A binder for bacterial mycothiol acetyltransferase has to satisfy several kinds of chemistry at once. The site combines a strand edge, whose backbone offers hydrogen bonds, with greasy aromatic patches and scattered charges of both signs. All structures here were computed, and each effect comes from a prediction model's rating of the interface rather than from an experiment.

Target sequence: MLIRPAGTGDELGVATVHVRSWQAAYRGLLPDAYLDGLRPEDRAAGYNFGTSDPERIRPIVAVDGDTVRGFAAFGPSRDNTDGTDGELYAIYVHPGHWGGGYGRALITEARRLLAQRYQQAILWVLVGNDQARRFYLADGWADEGTRRTDEMFGVTVDETRFRRTLR

Starting binder, the first parent: MPSPAERALRRVLRANAEAILALAGSDVDIVRFRRDGYIVDVSFDPRRRVFRFSVYPGDFDDFDPNFENMEEFEVPLAEVEAIYAEVAR

Modelled complex:
Amino acid sequence: MLIRPAGTGDELGVATVHVRSWQAAYRGLLPDAYLDGLRPEDRAAGYNFGTSDPERIRPIVAVDGDTVRGFAAFGPSRDNTDGTDGELYAIYVHPGHWGGGYGRALITEARRLLAQRYQQAILWVLVGNDQARRFYLADGWADEGTRRTDEMFGVTVDETRFRRTLR
Amino acid sequence: MPSPAERALRRVLRANAEAILALAGSDVDIVRFRRDGYIVDVSFDPRRRVFRFSVYPGDFDDFDPNFENMEEFEVPLAEVEAIYAEVAR
């Protein structure tokens, strides 16, 4: 496997991983009609990984030959405005490839890139997502105890904030 | 002239004034709403007695890396109480 920045042509592969991961992770939590209506093509149309805009944060991808198996998106924390913290916005591996080391490779590279600018980073974990919680704890993140509620299609979900020193 | 983000914030306030007020006595630190293509994060500062709003473009996957359009607002507790009293009529 190779970890690299997303580039032109990766939009559909990233969107496919995103949609399939949501369909697997939120089954039973969000309406079936919403999940089943998600289409990778619609989401890919909103991406532009070929941009040279230095203000756009480009995700990294885990690729196997020409196939995107996972991605991670990260950048400045949305929780503070002084620019001191980074944030892992998303990390997803295609459900058919869980346990193949893609997630560990992605988060290791995401932390390395975030460490170039930030001393610490945060992420948000859904309460009850024990698999994600175990993954982040194993990678050295700590449950900070900060709580957020999030309304998603008429369902309120609870999240906690995790934090990690990067350098 | 209010920005689109400020308009979304004002709609969230009017629709959710009771839930926002409840945050002041809650062990939840942030409540997130979604309105008009915006994400609206609300927290309460008990020392200043204000609600702090971070309002930015986004949808349900909040993966979009473009944060240049984030706007921040503060609304006093008394103003949210007044909004709640008005909409509860």

## Mutant 1: F60Y and D61E

With F60Y and D61E, predicted affinity was about the same, and the parent stayed. Binder F60 had rested against target W22, M152 and F153, whereas tyrosine kept only F153. Glutamate at 61 lost the salt bridge to target R43 but hydrogen-bonded to it through backbone and reached H18, so gains may have offset losses.

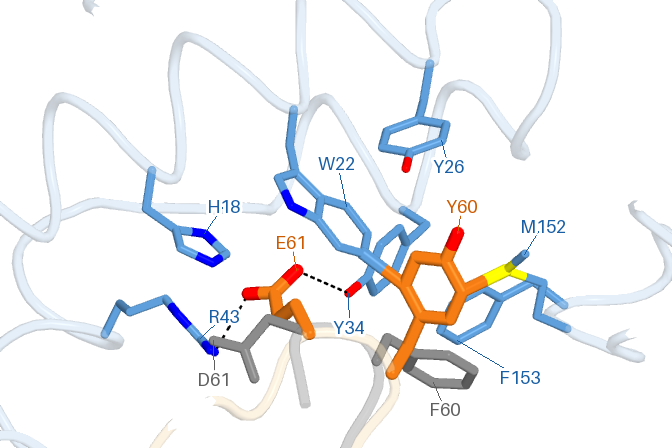
F60Y and D61E near target W22, R43 and F153, with old side chains gray, new ones orange and target residues blue. Only one of the repeated predictions is pictured each time, with dashes for its possible hydrogen bonds; some don't hold up in repeat predictions, and the text doesn't count them.

## Mutant 2: F60P and F63S

The mutant carrying F60P and F63S was predicted to bind more weakly and was dropped. Binder F63 had filled a pocket formed by target V14, H18, Y47, P59, F71 and A73, which the small, polar serine only brushed. Proline also gave up the contacts of F60, so either loss could have mattered.

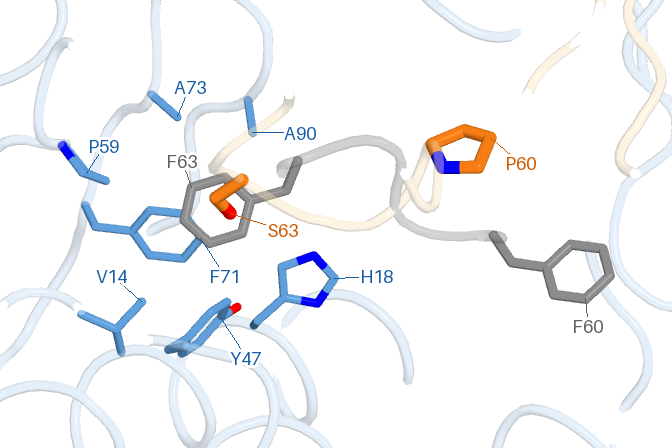
F60P and F63S with target H18, Y47, F71 and A73.

## Mutant 3: I30P and F63M

Combining I30P with F63M gave a far poorer predicted binder, also discarded. The model could not place it reliably. Binder I30 had formed backbone hydrogen bonds with target R147 and T149, and proline, lacking an amide hydrogen, may have broken that pairing. The methionine's share is unknown.

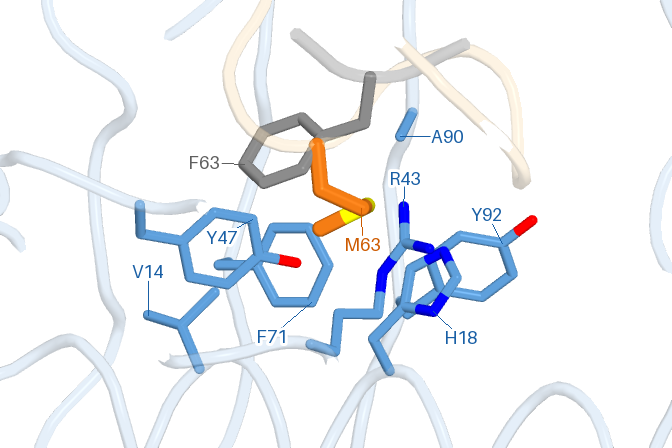
F63M beside target H18, Y47 and F71.

## Mutant 4: N16K, V31L and M70R

Predicted affinity was higher with N16K, V31L and M70R, and this mutant became the parent. All three positions had made little or no contact. Now lysine formed a salt bridge with target E151, the longer leucine settled against T149, and arginine hydrogen-bonded to the backbone of R78. Any of these could have helped.

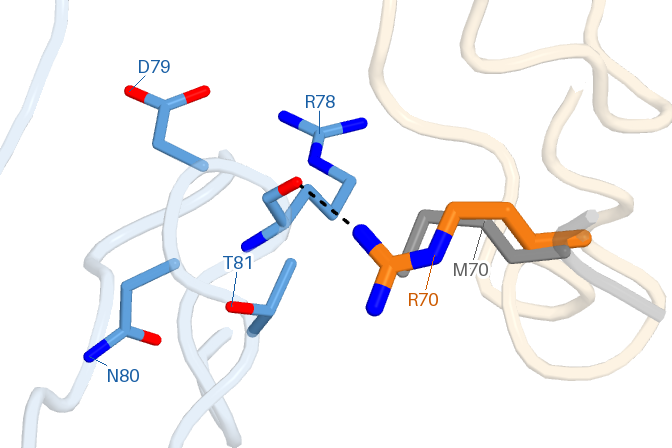
M70R beside target R78 through T81.

## Mutant 5: D29E, I30L and R32Y

Together, D29E, I30L and R32Y were predicted to be very harmful and were not kept. All three original residues had paired with the backbone of target R147, T149 or E151. The mutant had no dependable binding pose, leaving the cause unresolved.

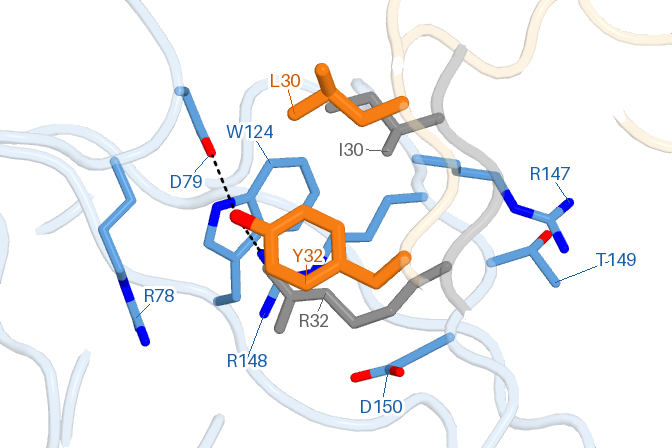
I30L and R32Y near target W124 and R147 through D150.

## Mutant 6: V28A and R32A

V28A with R32A made predicted affinity much lower, so the parent stood. Alanine at 28 lost valine's contact with target R148, and the salt bridge from binder D27 to target R147 disappeared. Alanine at 32 kept the backbone hydrogen bonds, suggesting that strand pairing alone was not enough.

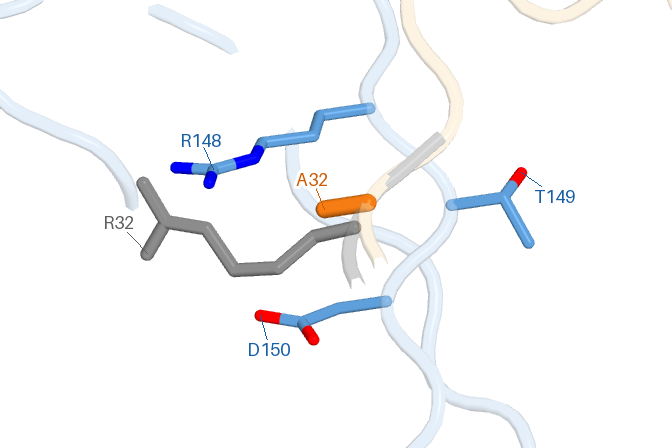
R32A opposite target R148, T149 and D150.

## Mutant 7: A19S and R34H

A19S and R34H produced a better predicted binder, which became the parent. The serine, in the binder's first helix, only grazed target E151. Histidine traded arginine's salt bridge with target D150 for a hydrogen bond, lost the bond to the E151 backbone and stayed against M152. These contacts do not readily explain the gain, though binder D62 also moved away from the like charges of target D150 and E159.

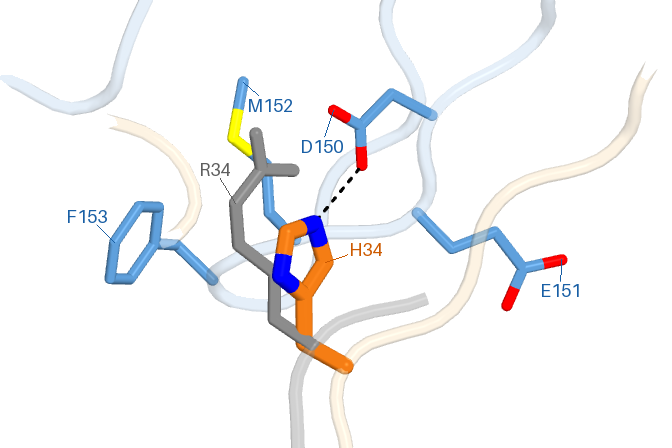
R34H beside target D150 through F153.

## Mutant 8: I30W and P65Y

With I30W and P65Y, the binder was predicted to bind more weakly, and both changes were dropped. Tryptophan preserved the strand pairing and the contacts with target W124 and R148. Proline at 65 had leaned on target R78 and Y89, while tyrosine merely skimmed E55 and I57, making the loop change the likelier cause.

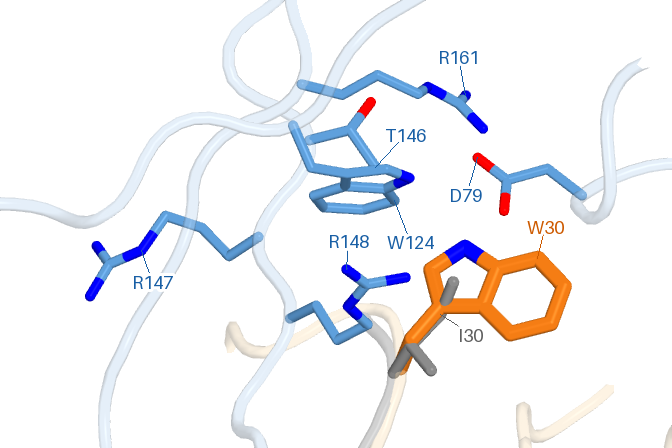
I30W next to target W124 and R148.

## Mutant 9: R32L, D62N and D64E

A far poorer predicted binder came from R32L, D62N and D64E, and it was set aside. Leucine kept the strand bonds, glutamate kept the salt bridge to target R56, and asparagine lost only a faint touch on R78. Binder F60 slipped off target F153, but the contacts hardly account for so large a drop.

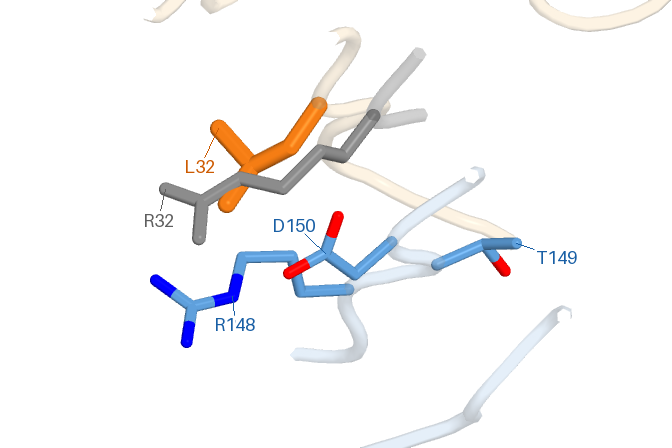
R32L facing target R148 and D150.

## Mutant 10: D29E and R70K

The conservative pair D29E and R70K lowered predicted affinity, leaving the parent in place. Glutamate kept the backbone pairing with target R147 but lost aspartate's additional hydrogen bond to that backbone. Lysine lost arginine's bond to the backbone of target R78. Both swaps preserved charge, so side-chain geometry probably mattered.

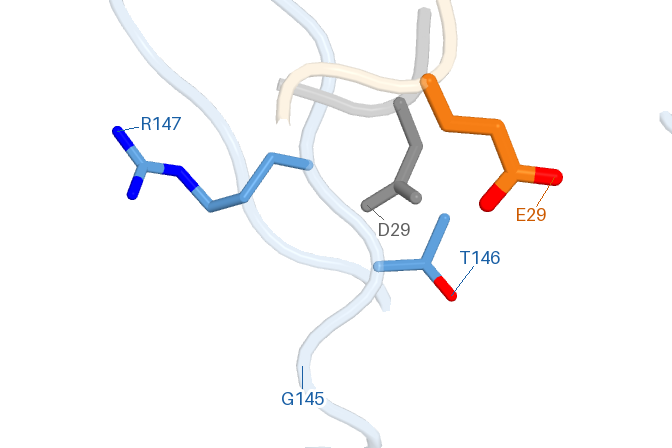
D29E alongside target G145, T146 and R147.

## Mutant 11: R32W and F67L

R32W and F67L were predicted to be strongly harmful and went no further. Tryptophan maintained the strand contacts, although binder H34 lost its hydrogen bond to target D150. The smaller leucine held target P76 and R78 but not S77. These losses seem modest for the outcome, which again involved replacing binder R32.

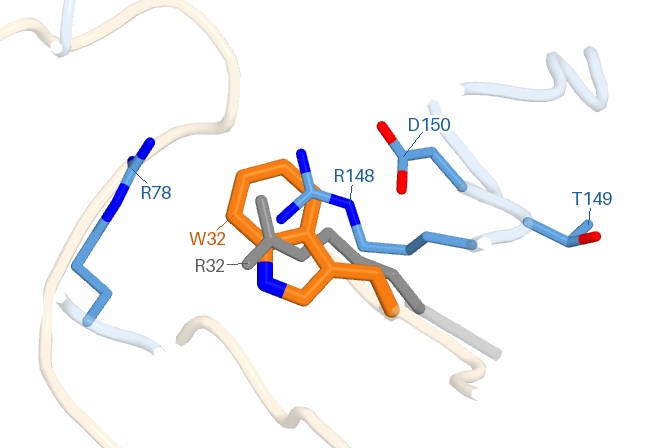
R32W near target R78, R148 and D150.

## Mutant 12: F60P and D64F

The F60P and D64F mutant was predicted to bind more tightly and took over as parent. Proline retained target M152 and F153 while releasing W22 and Y34. At 64, a salt bridge to target R56 gave way to a phenyl ring nestled among Y47, F49, I57 and P59. Covering that greasy patch plausibly drove the gain, though neither change was tested alone.

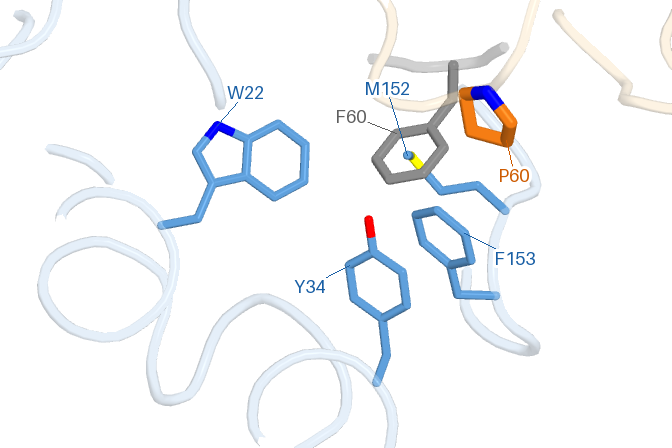
F60P with target W22, Y34, M152 and F153.

## Mutant 13: G25E and R48A

G25E and R48A were predicted to be harmless but brought no clear gain, so the parent remained. Neither position, one in a binder helix and one in a loop, made lasting contact with the target before or after.

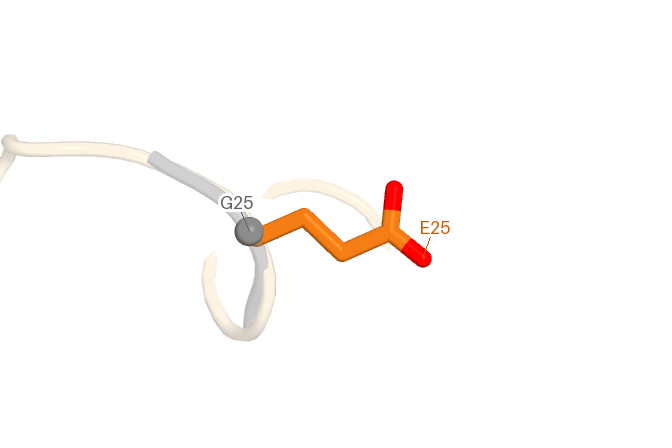
G25E, with no target residue close enough to be drawn.

## Mutant 14: V28A and D62G

Predicted affinity was lower for V28A with D62G, and the pair was rejected. Shortening the valine again removed its contact with target R148. Binder D62 had hardly met the target, but glycine may have loosened the loop, since binder P60 lost target M152 and binder F63 shifted from target Y47 toward W22 and Y92.

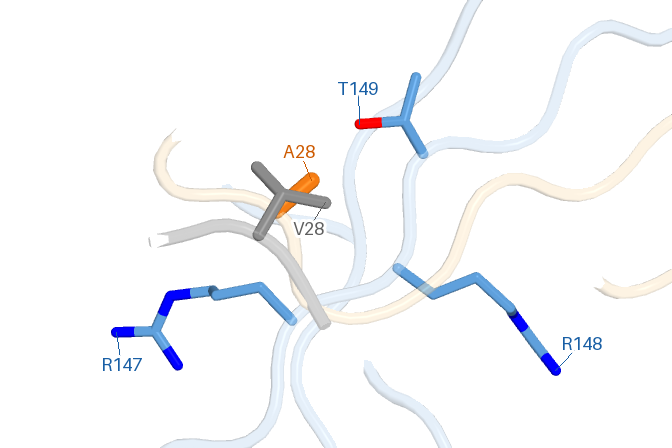
V28A beside target R147, R148 and T149.

## Mutant 15: V28A, D29A and E72F

V28A, D29A and E72F yielded a poorer predicted binder that was not carried forward. The alanines lost the close contacts with target R148 and T146 and the hydrogen bonds to R147. Phenylalanine gained contact with target T81, apparently too little to make up for a frayed strand pairing.

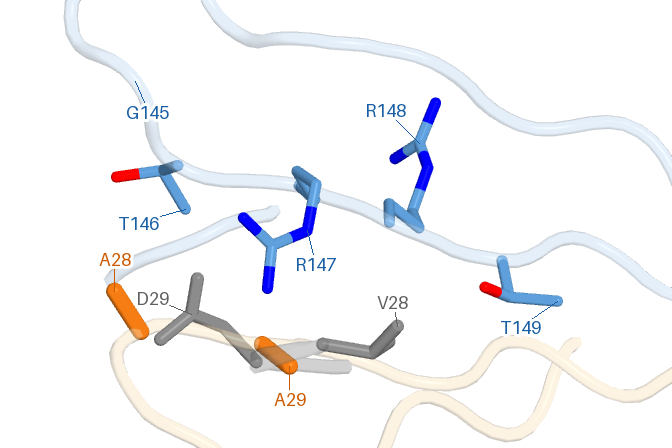
V28A and D29A along target G145 through T149.

## Mutant 16: L31N and R32V

After L31N and R32V, the binder was predicted to bind far more weakly, and the parent was retained. Asparagine exchanged leucine's nonpolar contact with target T149 for a hydrogen bond. Valine kept the backbone bonds and removed a positive charge near target R78 and R148. That looks favorable on paper, so the contacts leave the result unexplained.

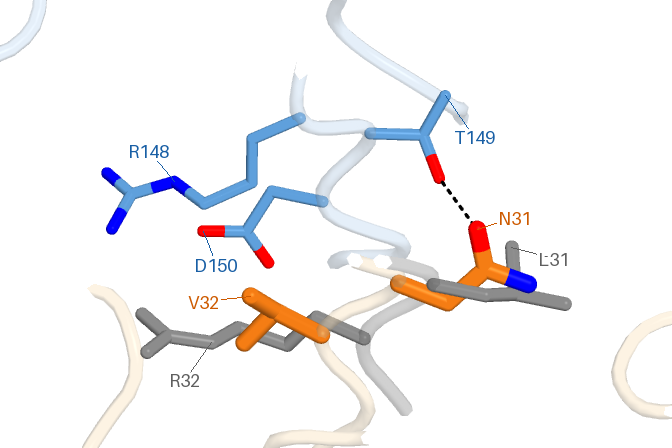
L31N and R32V across from target R148, T149 and D150.

## Mutant 17: H34R and F63D

H34R together with F63D was predicted to be harmful and was not adopted. Arginine restored the salt bridge to target D150, but aspartate at 63 lost target H18, Y47, F71 and A73. A short, charged side chain probably suits this largely nonpolar pocket poorly, though the return to arginine may also have contributed.

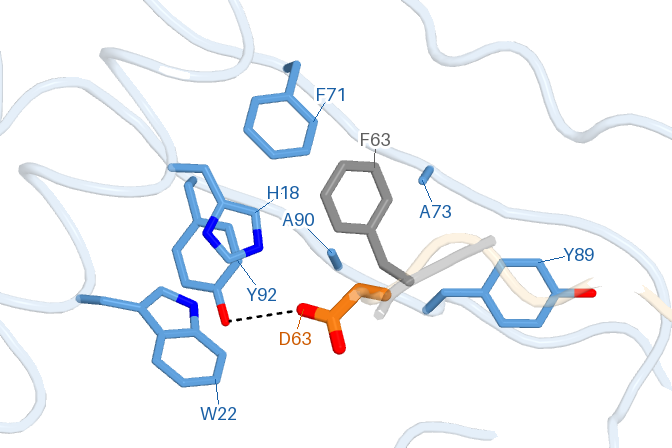
F63D among target H18, F71, Y89 and A90.

## Mutant 18: L31Y and F64M

L31Y and F64M left predicted affinity roughly unchanged, and the parent stayed. Tyrosine lay against target T149 as leucine had. Methionine kept target Y47 and F49 while swapping I57 and P59 for R56, suggesting that this patch accepts more than one large hydrophobic side chain.

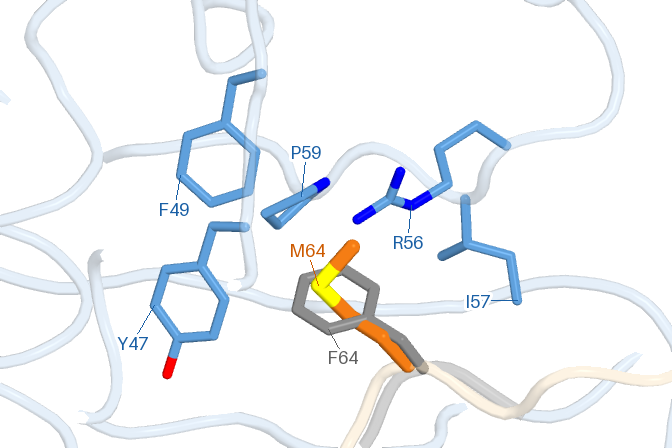
F64M near target Y47, F49, R56, I57 and P59.

## What the target wants

The best design was mutant 12, a far better predicted binder than the start, with a confidently modelled interface. It carried N16K, A19S, V31L, R34H, F60P, D64F and M70R.

Final sequence: MPSPAERALRRVLRAKAESILALAGSDVDILRFHRDGYIVDVSFDPRRRVFRFSVYPGDPDDFFPNFENREEFEVPLAEVEAIYAEVAR

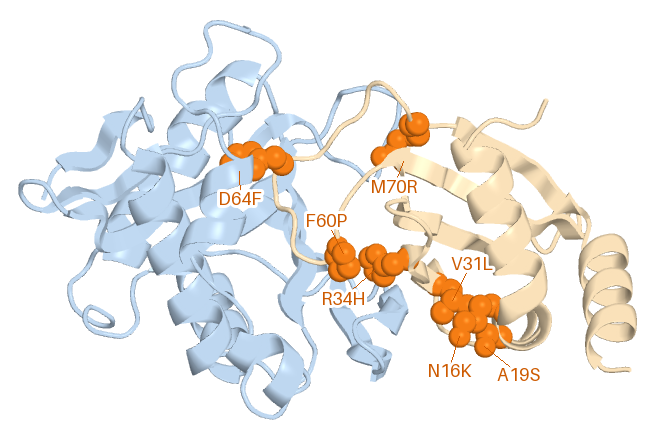
The whole final complex, with the target pale blue, the binder pale orange and side chains that differ from the start as orange spheres.

The predictions favor a binder strand paired with target R147 through E151, with binder V28, D29 and I30 leading into it and leucine or tyrosine at 31. They favor arginine at 32: every mutant replacing it fared far worse, although each carried other changes and the contacts gave no clear reason. Around the strand, the favored design set binder K16 against target E151, binder D27 against target R147 and binder H34 against target D150.

In the binder loop, the predictions favor phenylalanine at 63 for the pocket lined by target H18, Y47, F71 and A73, and a large hydrophobic residue at 64 over target Y47 and F49. Binder P65 and F67 are best kept against target R78, while position 60 appears more tolerant. With the caution that changes were always tested in groups, the predictions argue against proline in the paired strand, alanine at 28 or 29, and small polar or charged residues at 63.